Scientist: The target is a HEPN domain-containing protein from Thermococcaceae.

Target sequence: MFESSEYERWIKQAERTLQSAERDLQHKDYEWASFKAQQASELAMKAITRALGIILTGHSITKLLKALEEKGIKVPPELYDMAMELDRNYITSRYPLAYSEGSPYEYYSEEIARKLINYSRELIEFAKKIALQKLEENEND

Starting minibinder sequence: MSVAELRAWLEAVVERLRRDRPGDEEIQAALRELVEKSREALPEEPGGRPLREMAAILAALAERGMPRDDIIDTLEDIIDGLEVVAERERRR

Predicted structure:
Amino acid sequence: MFESSEYERWIKQAERTLQSAERDLQHKDYEWASFKAQQASELAMKAITRALGIILTGHSITKLLKALEEKGIKVPPELYDMAMELDRNYITSRYPLAYSEGSPYEYYSEEIARKLINYSRELIEFAKKIALQKLEENEND
Amino acid sequence: MSVAELRAWLEAVVERLRRDRPGDEEIQAALRELVEKSREALPEEPGGRPLREMAAILAALAERGMPRDDIIDTLEDIIDGLEVVAERERRR
């Protein structure tokens, strides 16, 4: 059974995190906007996995989508492309001082940050769509 | 080399890293090989580029002292992505 209270708790935090990323984008803090886009995506996918009773650790969006697919949820292929981009970006955001040249902010552009924010928005909308379907299934039982 | 063969090779690398605990030079050599194999095996279509970049970034970070456990975690993330790309190629 889909636990709506778990879903609501996580998805609300995902939305707030994306709003914070959007403010960082407006302030040209592209490395922070990019990082928060990944964090919002992780929270959105965990809103679904935790509501389904799936407990996964780690930060990989790709792994979370695979777990949903293993539970029978149809995952559009383009979401995996978005997830791999977010996963790639997580590596550089976690290890900024070990980057070969320059500071982390030098490797992030407005284009990258805006793209990742758009991907995060897509994943949040996907989570909401799945939640609506699962809540309808609960009510028809 | 196919994407499925790259995935299988990388799974063996991860198993060896966990079991044998090789030294830094051996780990870094394996990561350089991953970079070369990823350039050769991965397609230009969506999915290929971020995985090639993850491999290159990982190799660079490992040379700068990235912890072994973080290297292994990142390799497992790459394996997850390779499974997605390999599945797409099978369905074509």
């Amino acid at each position: 059974m889909f636990e709506s209270s778990e879903y609501e708790r996580w998805i609300k935090q995902a939305e707030r995190t994306l709003q914070s990323a959007e403010r960082d984008l407006q302030h040209k803090d592209y490395e922070w906007a990019s990082f928060k886009a990944q964090q919002a995506s992780e929270l959105a996918m965990k809103a679904i996995t935790r509501a389904l009773g799936i407990i996964l650790t780690g930060h990989s969006i790709t792994k979370l989508l695979k777990a949903l697919e293993e539970k029978g949820i149809k995952v559009p292929p383009e979401l995996y492309d978005m997830a791999m981009e977010l996963d790639r970006n997580y590596i550089t955001s976690r290890y900024p001082l070990a980057y070969s040249e320059g500071s982390p902010y030098e490797y992030y552009s407005e284009e990258i940050a805006r793209k990742l924010i758009n991907y995060s928005r897509e994943l949040i909308e996907f989570a909401k769509k799945i939640a609506l379907q699962k809540l309808e299934e609960n009510e028809n039982d | 080399m196919s994407v499925a063969e790259l995935r299988a090779w990388l799974e063996a690398v991860v198993e060896r890293l966990r079991r044998d605990r090789p030294g830094d030079e051996e780990i870094q050599a394996a990561l350089r090989e991953l970079v070369e194999k990823s350039r050769e095996a991965l397609p230009e279509e969506p999915g290929g580029r971020p995985l090639r970049e993850m491999a290159a970034i990982l190799a660079a970070l490992a040379e700068r002292g990235m912890p072994r456990d973080d290297i292994i975690d990142t390799l497992e993330d790459i394996i997850d992505g390779l499974e997605v790309v390999a599945e797409r190629e099978r369905r074509r």

Colleague: All structures and binding effects here are computed predictions rather than laboratory measurements.

Scientist: With the starting binder as the reference, what do I57->L and R64->L in helix 3 do alongside G81->I in helix 4?

Colleague: Predicted binding is much weaker. L57 keeps the target's T92 but loses its R88 and I91, and position 64 shifts from target S100 to A98. I81 presses against target T62, M84 and D87, where glycine made little contact. The extra bulk may displace the helix, but the three effects can't be separated.

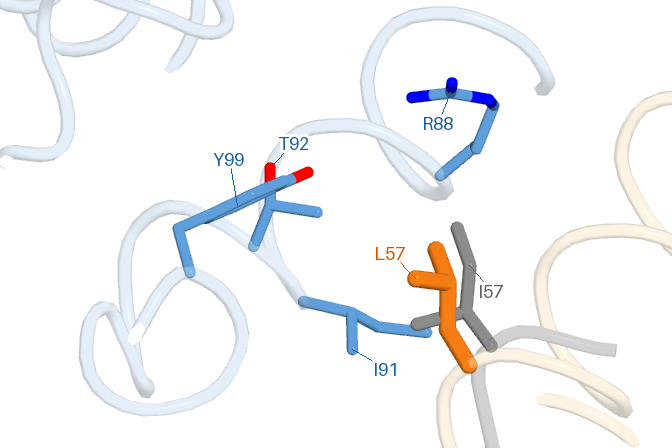
I57->L near target R88, I91, T92 and Y99, with the old side chain gray, the new one orange and target residues blue. The close-ups each come from a single predicted structure, whose polar contacts are dashed; the text counts only contacts that most of the models share.

Scientist: What about D80->V in helix 4?

Colleague: That gives stronger predicted binding and becomes the reference. The aspartate's salt bridge to target K66 goes, and valine rests against target T62 and K63. K66 also exchanges binder E83 for E87 as a partner, so the binder plausibly gains nonpolar contact while still balancing that lysine's charge.

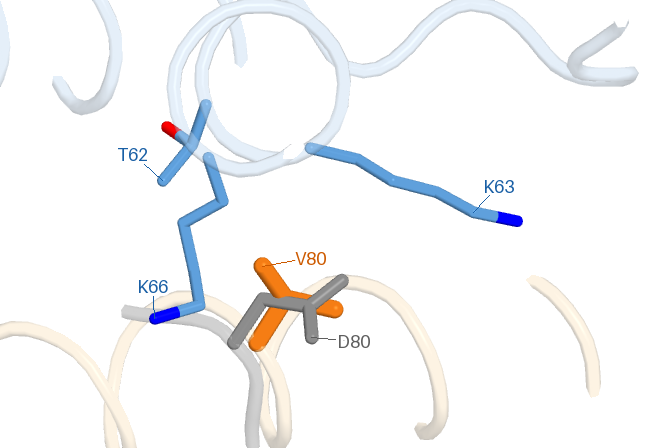
D80->V beside target T62, K63 and K66.

Scientist: And E53->R in helix 3?

Colleague: Binding is predicted to be far weaker. Glutamate forms a salt bridge with target R88, whereas arginine puts two positive charges together, which probably explains the loss. Binder R49 also loses its bridge to target E85.

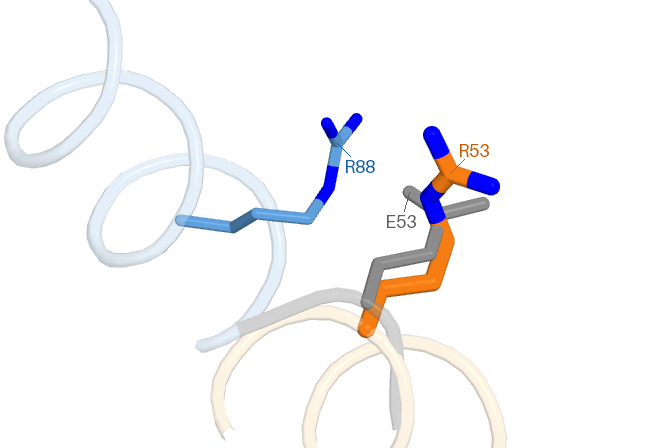
E53->R beside target R88.

Scientist: Suppose E53->W comes with T74->W and E83->Y in helix 4?

Colleague: Predicted binding is much weaker. In the reference, E53 pairs with target R88, T74 lies against target I91, and E83 grazes target K66. The mutant can't be placed reliably on the target, so crowding by the aromatic rings is only a guess.

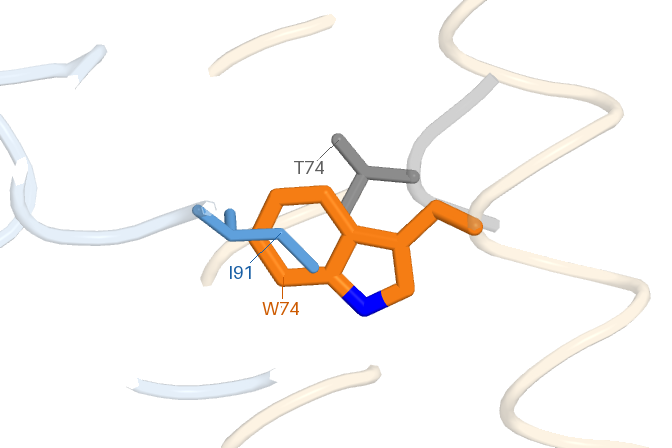
T74->W with target I91.

Scientist: How does the mutant with R64->L, D70->Q and R88->E fare?

Colleague: It is far weaker in predicted binding. In helix 4, Q70 still hydrogen-bonds to target Y95 but no longer nestles against it. Replacing binder R88 removes a salt bridge to target D81 and a hydrogen bond to the target's P77 backbone, neither of which glutamate can supply. L64 only brushes target L97. Any of these could contribute.

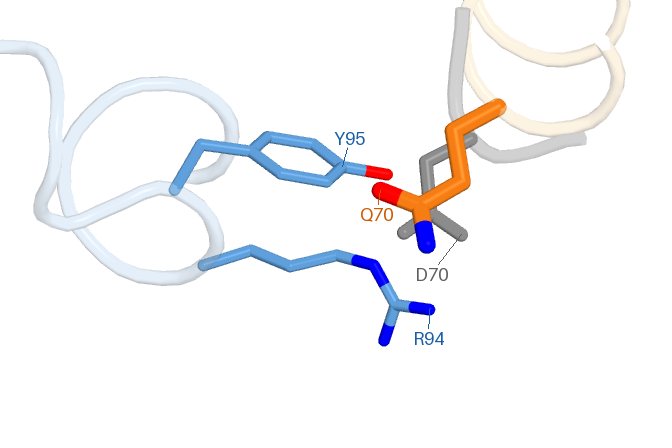
D70->Q near target R94 and Y95.

Scientist: What happens with P50->T in helix 3?

Colleague: Predicted binding gets stronger, so T50 joins V80 in the reference. Threonine touches target M84 and E85 just as proline does, and binder R49 loses both its bridge to E85 and its proximity to the like-charged target K115. The contacts give no clear explanation, though removing proline may relax the helix.

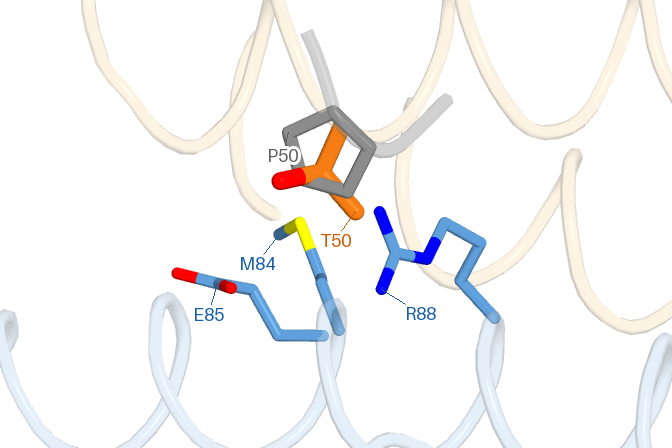
P50->T among target M84, E85 and R88.

Scientist: And R64->Q alone, at the end of helix 3?

Colleague: Predicted binding is about the same, and the reference stays. Glutamine gives up contact with target S100 but keeps the hydrogen bond to the target's L97 backbone, suggesting that a neutral donor suffices here.

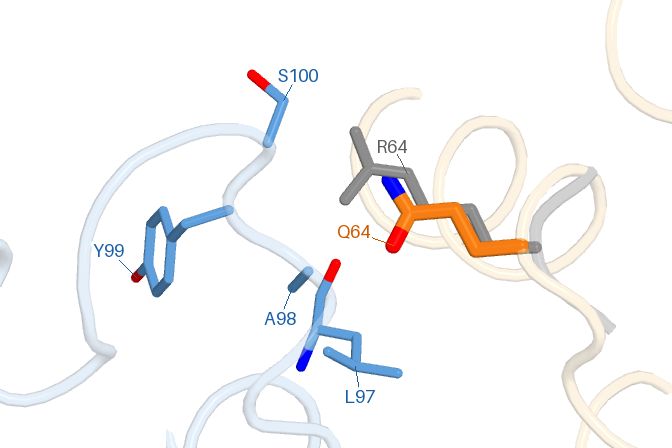
R64->Q alongside target L97, A98, Y99 and S100.

Scientist: What if R64->Q is combined with G23->P in a loop and S38->A in helix 2?

Colleague: There is no real change in predicted binding, so none is kept. Binder positions 23 and 38 make no lasting target contact before or after. Q64 now only skims target L97 and A98, so even its hydrogen bond may be dispensable.

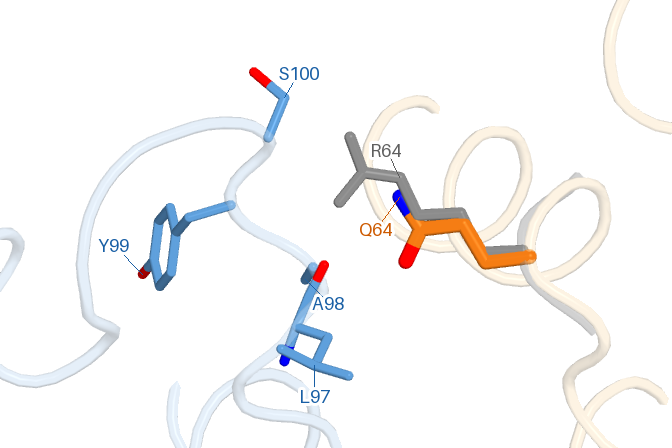
R64->Q in the combined mutant, with target L97, A98, Y99 and S100.

Scientist: How about L17->M in helix 1, L34->F in helix 2 and G81->A?

Colleague: This mutant has stronger predicted binding, and all three mutations enter the reference. A81 settles against target M84, which glycine scarcely reaches, and alanine generally favors helices. Binder D77 gains target S60, while binder M54 and V80 lose target I91 and T62, respectively. Positions 17 and 34 stay off the interface but might improve the fold, so A81 can't take sole credit.

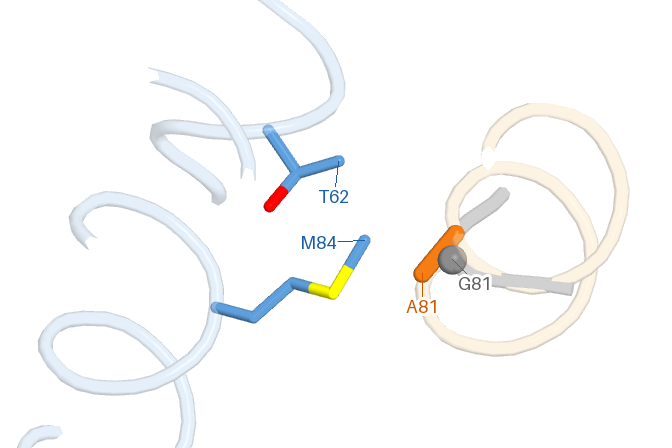
G81->A near target T62 and M84.

Scientist: What do L61->I in helix 3 and V84->E and E87->R in helix 4 do?

Colleague: They make predicted binding weaker. I61 retains target Y95 and A98 but loses L97, and R87 trades a salt bridge with target K66 for one with E69. E84 puts a charge against the target's largely nonpolar Y80 and M84, near its negative E69, which is one plausible cost.

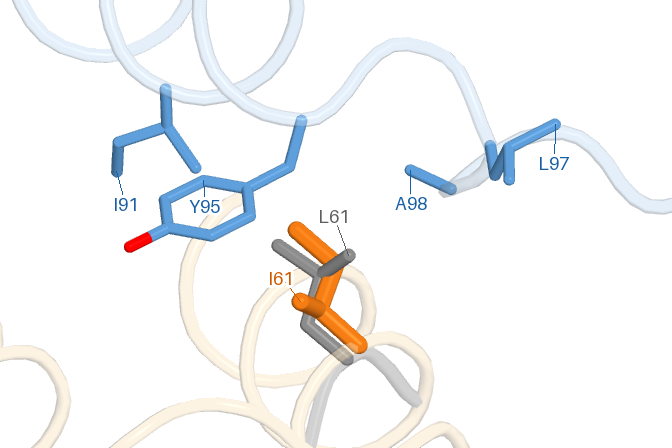
L61->I among target I91, Y95, L97 and A98.

Scientist: And E87->Q by itself?

Colleague: Predicted binding holds level, so E87 remains. The salt bridge to target K66 becomes a hydrogen bond, and the like-charge encounter with target E69 disappears. Lost attraction and relieved repulsion may cancel.

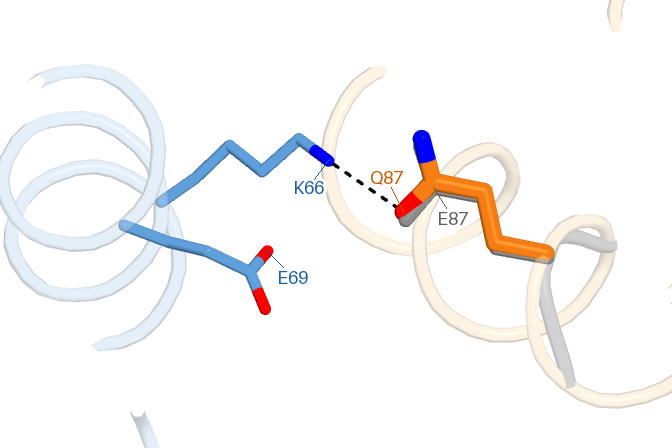
E87->Q with target K66 and E69.

Scientist: What about R91->H, near the end of helix 4?

Colleague: It makes little difference to predicted binding and isn't adopted. Arginine only grazes target E69 and histidine has no consistent partner, so this position seems peripheral.

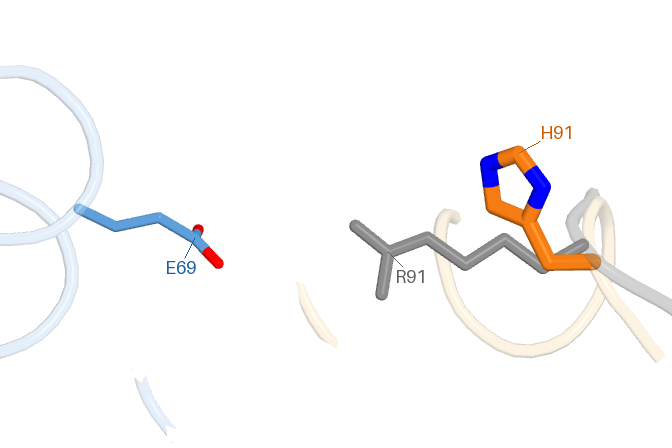
R91->H with target E69.

Scientist: How do D70->S, D77->E and V80->K work out along helix 4?

Colleague: Much weaker binding is predicted. S70 preserves the hydrogen bond to target Y95 but loses the close fit against it, while E77 still meets target S60. K80 lies against target K63 and K66, and clustering three lysines may be costly, though that effect isn't isolated.

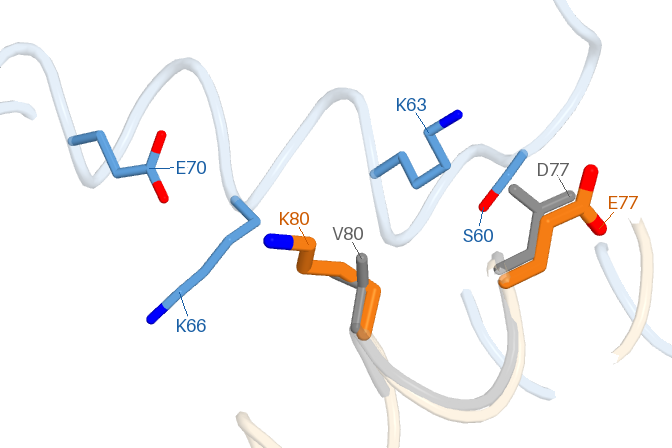
V80->K and D77->E near target S60, K63, K66 and E70.

Scientist: What does L61->A do?

Colleague: Predicted binding is essentially unchanged, and the reference keeps leucine. Alanine holds target A98 but loses Y95 and L97. Its neighbors may compensate, as binder M54 and I57 gain target I91 and binder A60 reaches target A98.

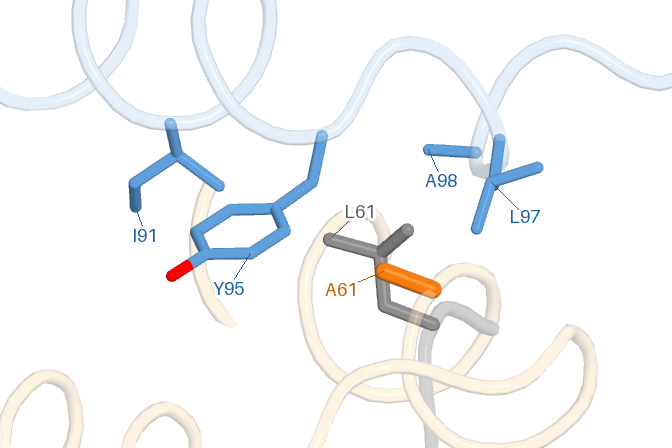
L61->A among target I91, Y95, L97 and A98.

Scientist: And T50->S with V80->L and E83->Q?

Colleague: Predicted binding comes out weaker. S50 keeps target M84 but loses E85, L80 extends from target K66 to T62 and K63 as well, and position 83 remains marginal. With contacts both gained and lost, the cause is unclear.

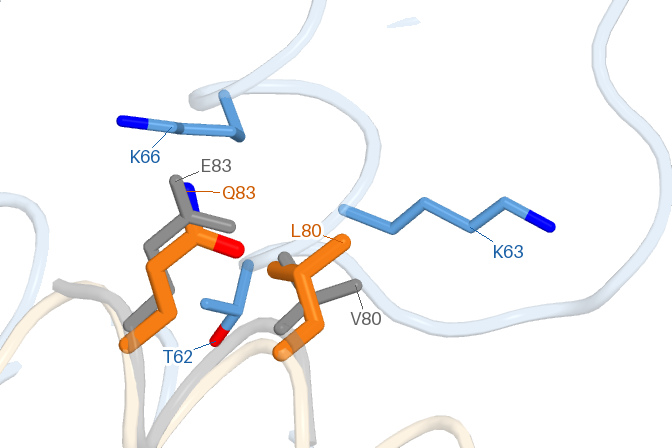
V80->L and E83->Q near target T62, K63 and K66.

Scientist: What follows from I57->T, R64->Y and D77->H?

Colleague: The prediction is far weaker binding. T57 loses isoleucine's fit against target R88 and hardly reaches T92. Y64 drops the hydrogen bonds to the target's L97 and A98 backbone, while H77 stays against target S60. A loosened helix 3 interface is a reasonable inference.

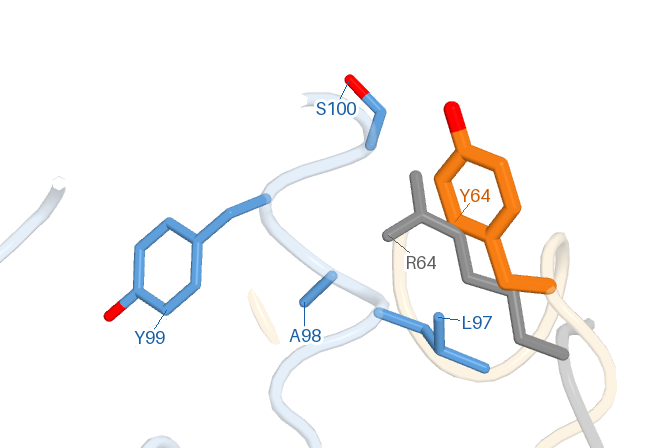
R64->Y alongside target L97, A98, Y99 and S100.

Scientist: How about T50->H alone?

Colleague: Modelled binding is weaker. Histidine maintains threonine's contacts with target M84 and E85 and even adds a hydrogen bond to E85, so the contacts don't account for the result.

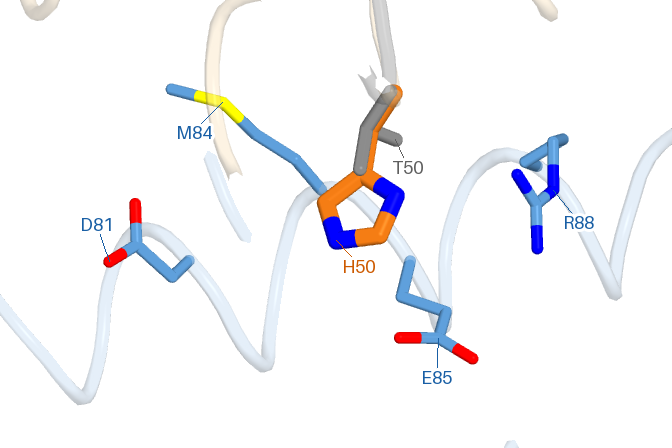
T50->H among target D81, M84, E85 and R88.

Scientist: And L51->A in helix 3, with R64->D and V80->A?

Colleague: Together they leave predicted binding much weaker. A51 no longer reaches target M84, D64 can't donate arginine's hydrogen bonds to the target backbone, and A80 touches target K63 instead of K66. Lost nonpolar surface and lost hydrogen bonds may both matter.

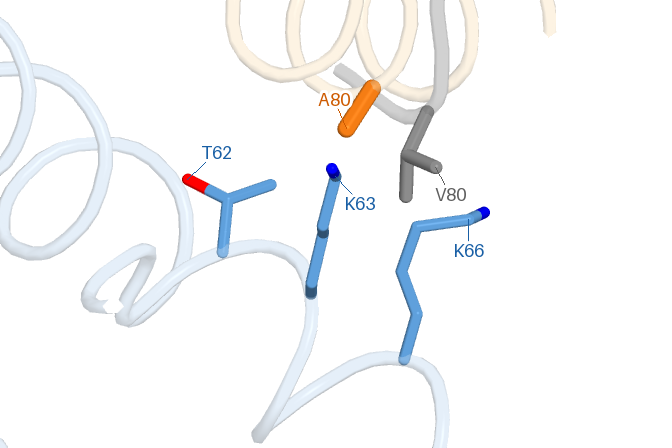
V80->A beside target T62, K63 and K66.

Scientist: Which design is best overall?

Colleague: The reference carrying L17->M, L34->F, P50->T, D80->V and G81->A. Its predicted binding is much stronger than the starting binder's, and its interface is modelled with confidence.

Final sequence: MSVAELRAWLEAVVERMRRDRPGDEEIQAALREFVEKSREALPEEPGGRTLREMAAILAALAERGMPRDDIIDTLEDIIVALEVVAERERRR

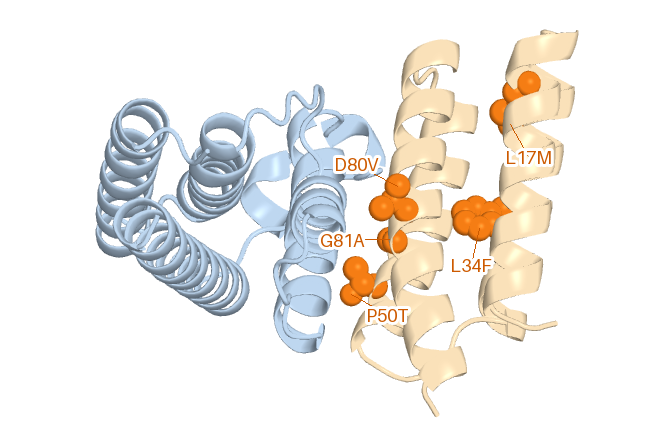
The whole final complex, with the target pale blue, the binder pale orange and side chains that differ from the start as orange spheres.

Scientist: So what does this target want from a binder?

Colleague: The predictions favor an interface carried by helices 3 and 4. Single mutations give the clearest preferences: glutamate at binder position 53 opposite target R88, valine over aspartate at 80 beside the target's lysines, and threonine over proline or histidine at 50.

Contacts and combined mutations suggest the rest less firmly. They favor nonpolar L51, A81 and V84 around target M84, M54 and I57 along target R88, and a compact T74 against target I91. Binder D70 suits target Y95, and binder R88 suits target D81 and P77. The binder tolerates alanine at 61, glutamine at 64 or 87, and histidine at 91.

Above all, the predictions argue against arginine at binder position 53. More tentatively, they disfavor lysine at 80, glutamate at 84, large side chains at 74 or 81, and shrinking 51 or 57.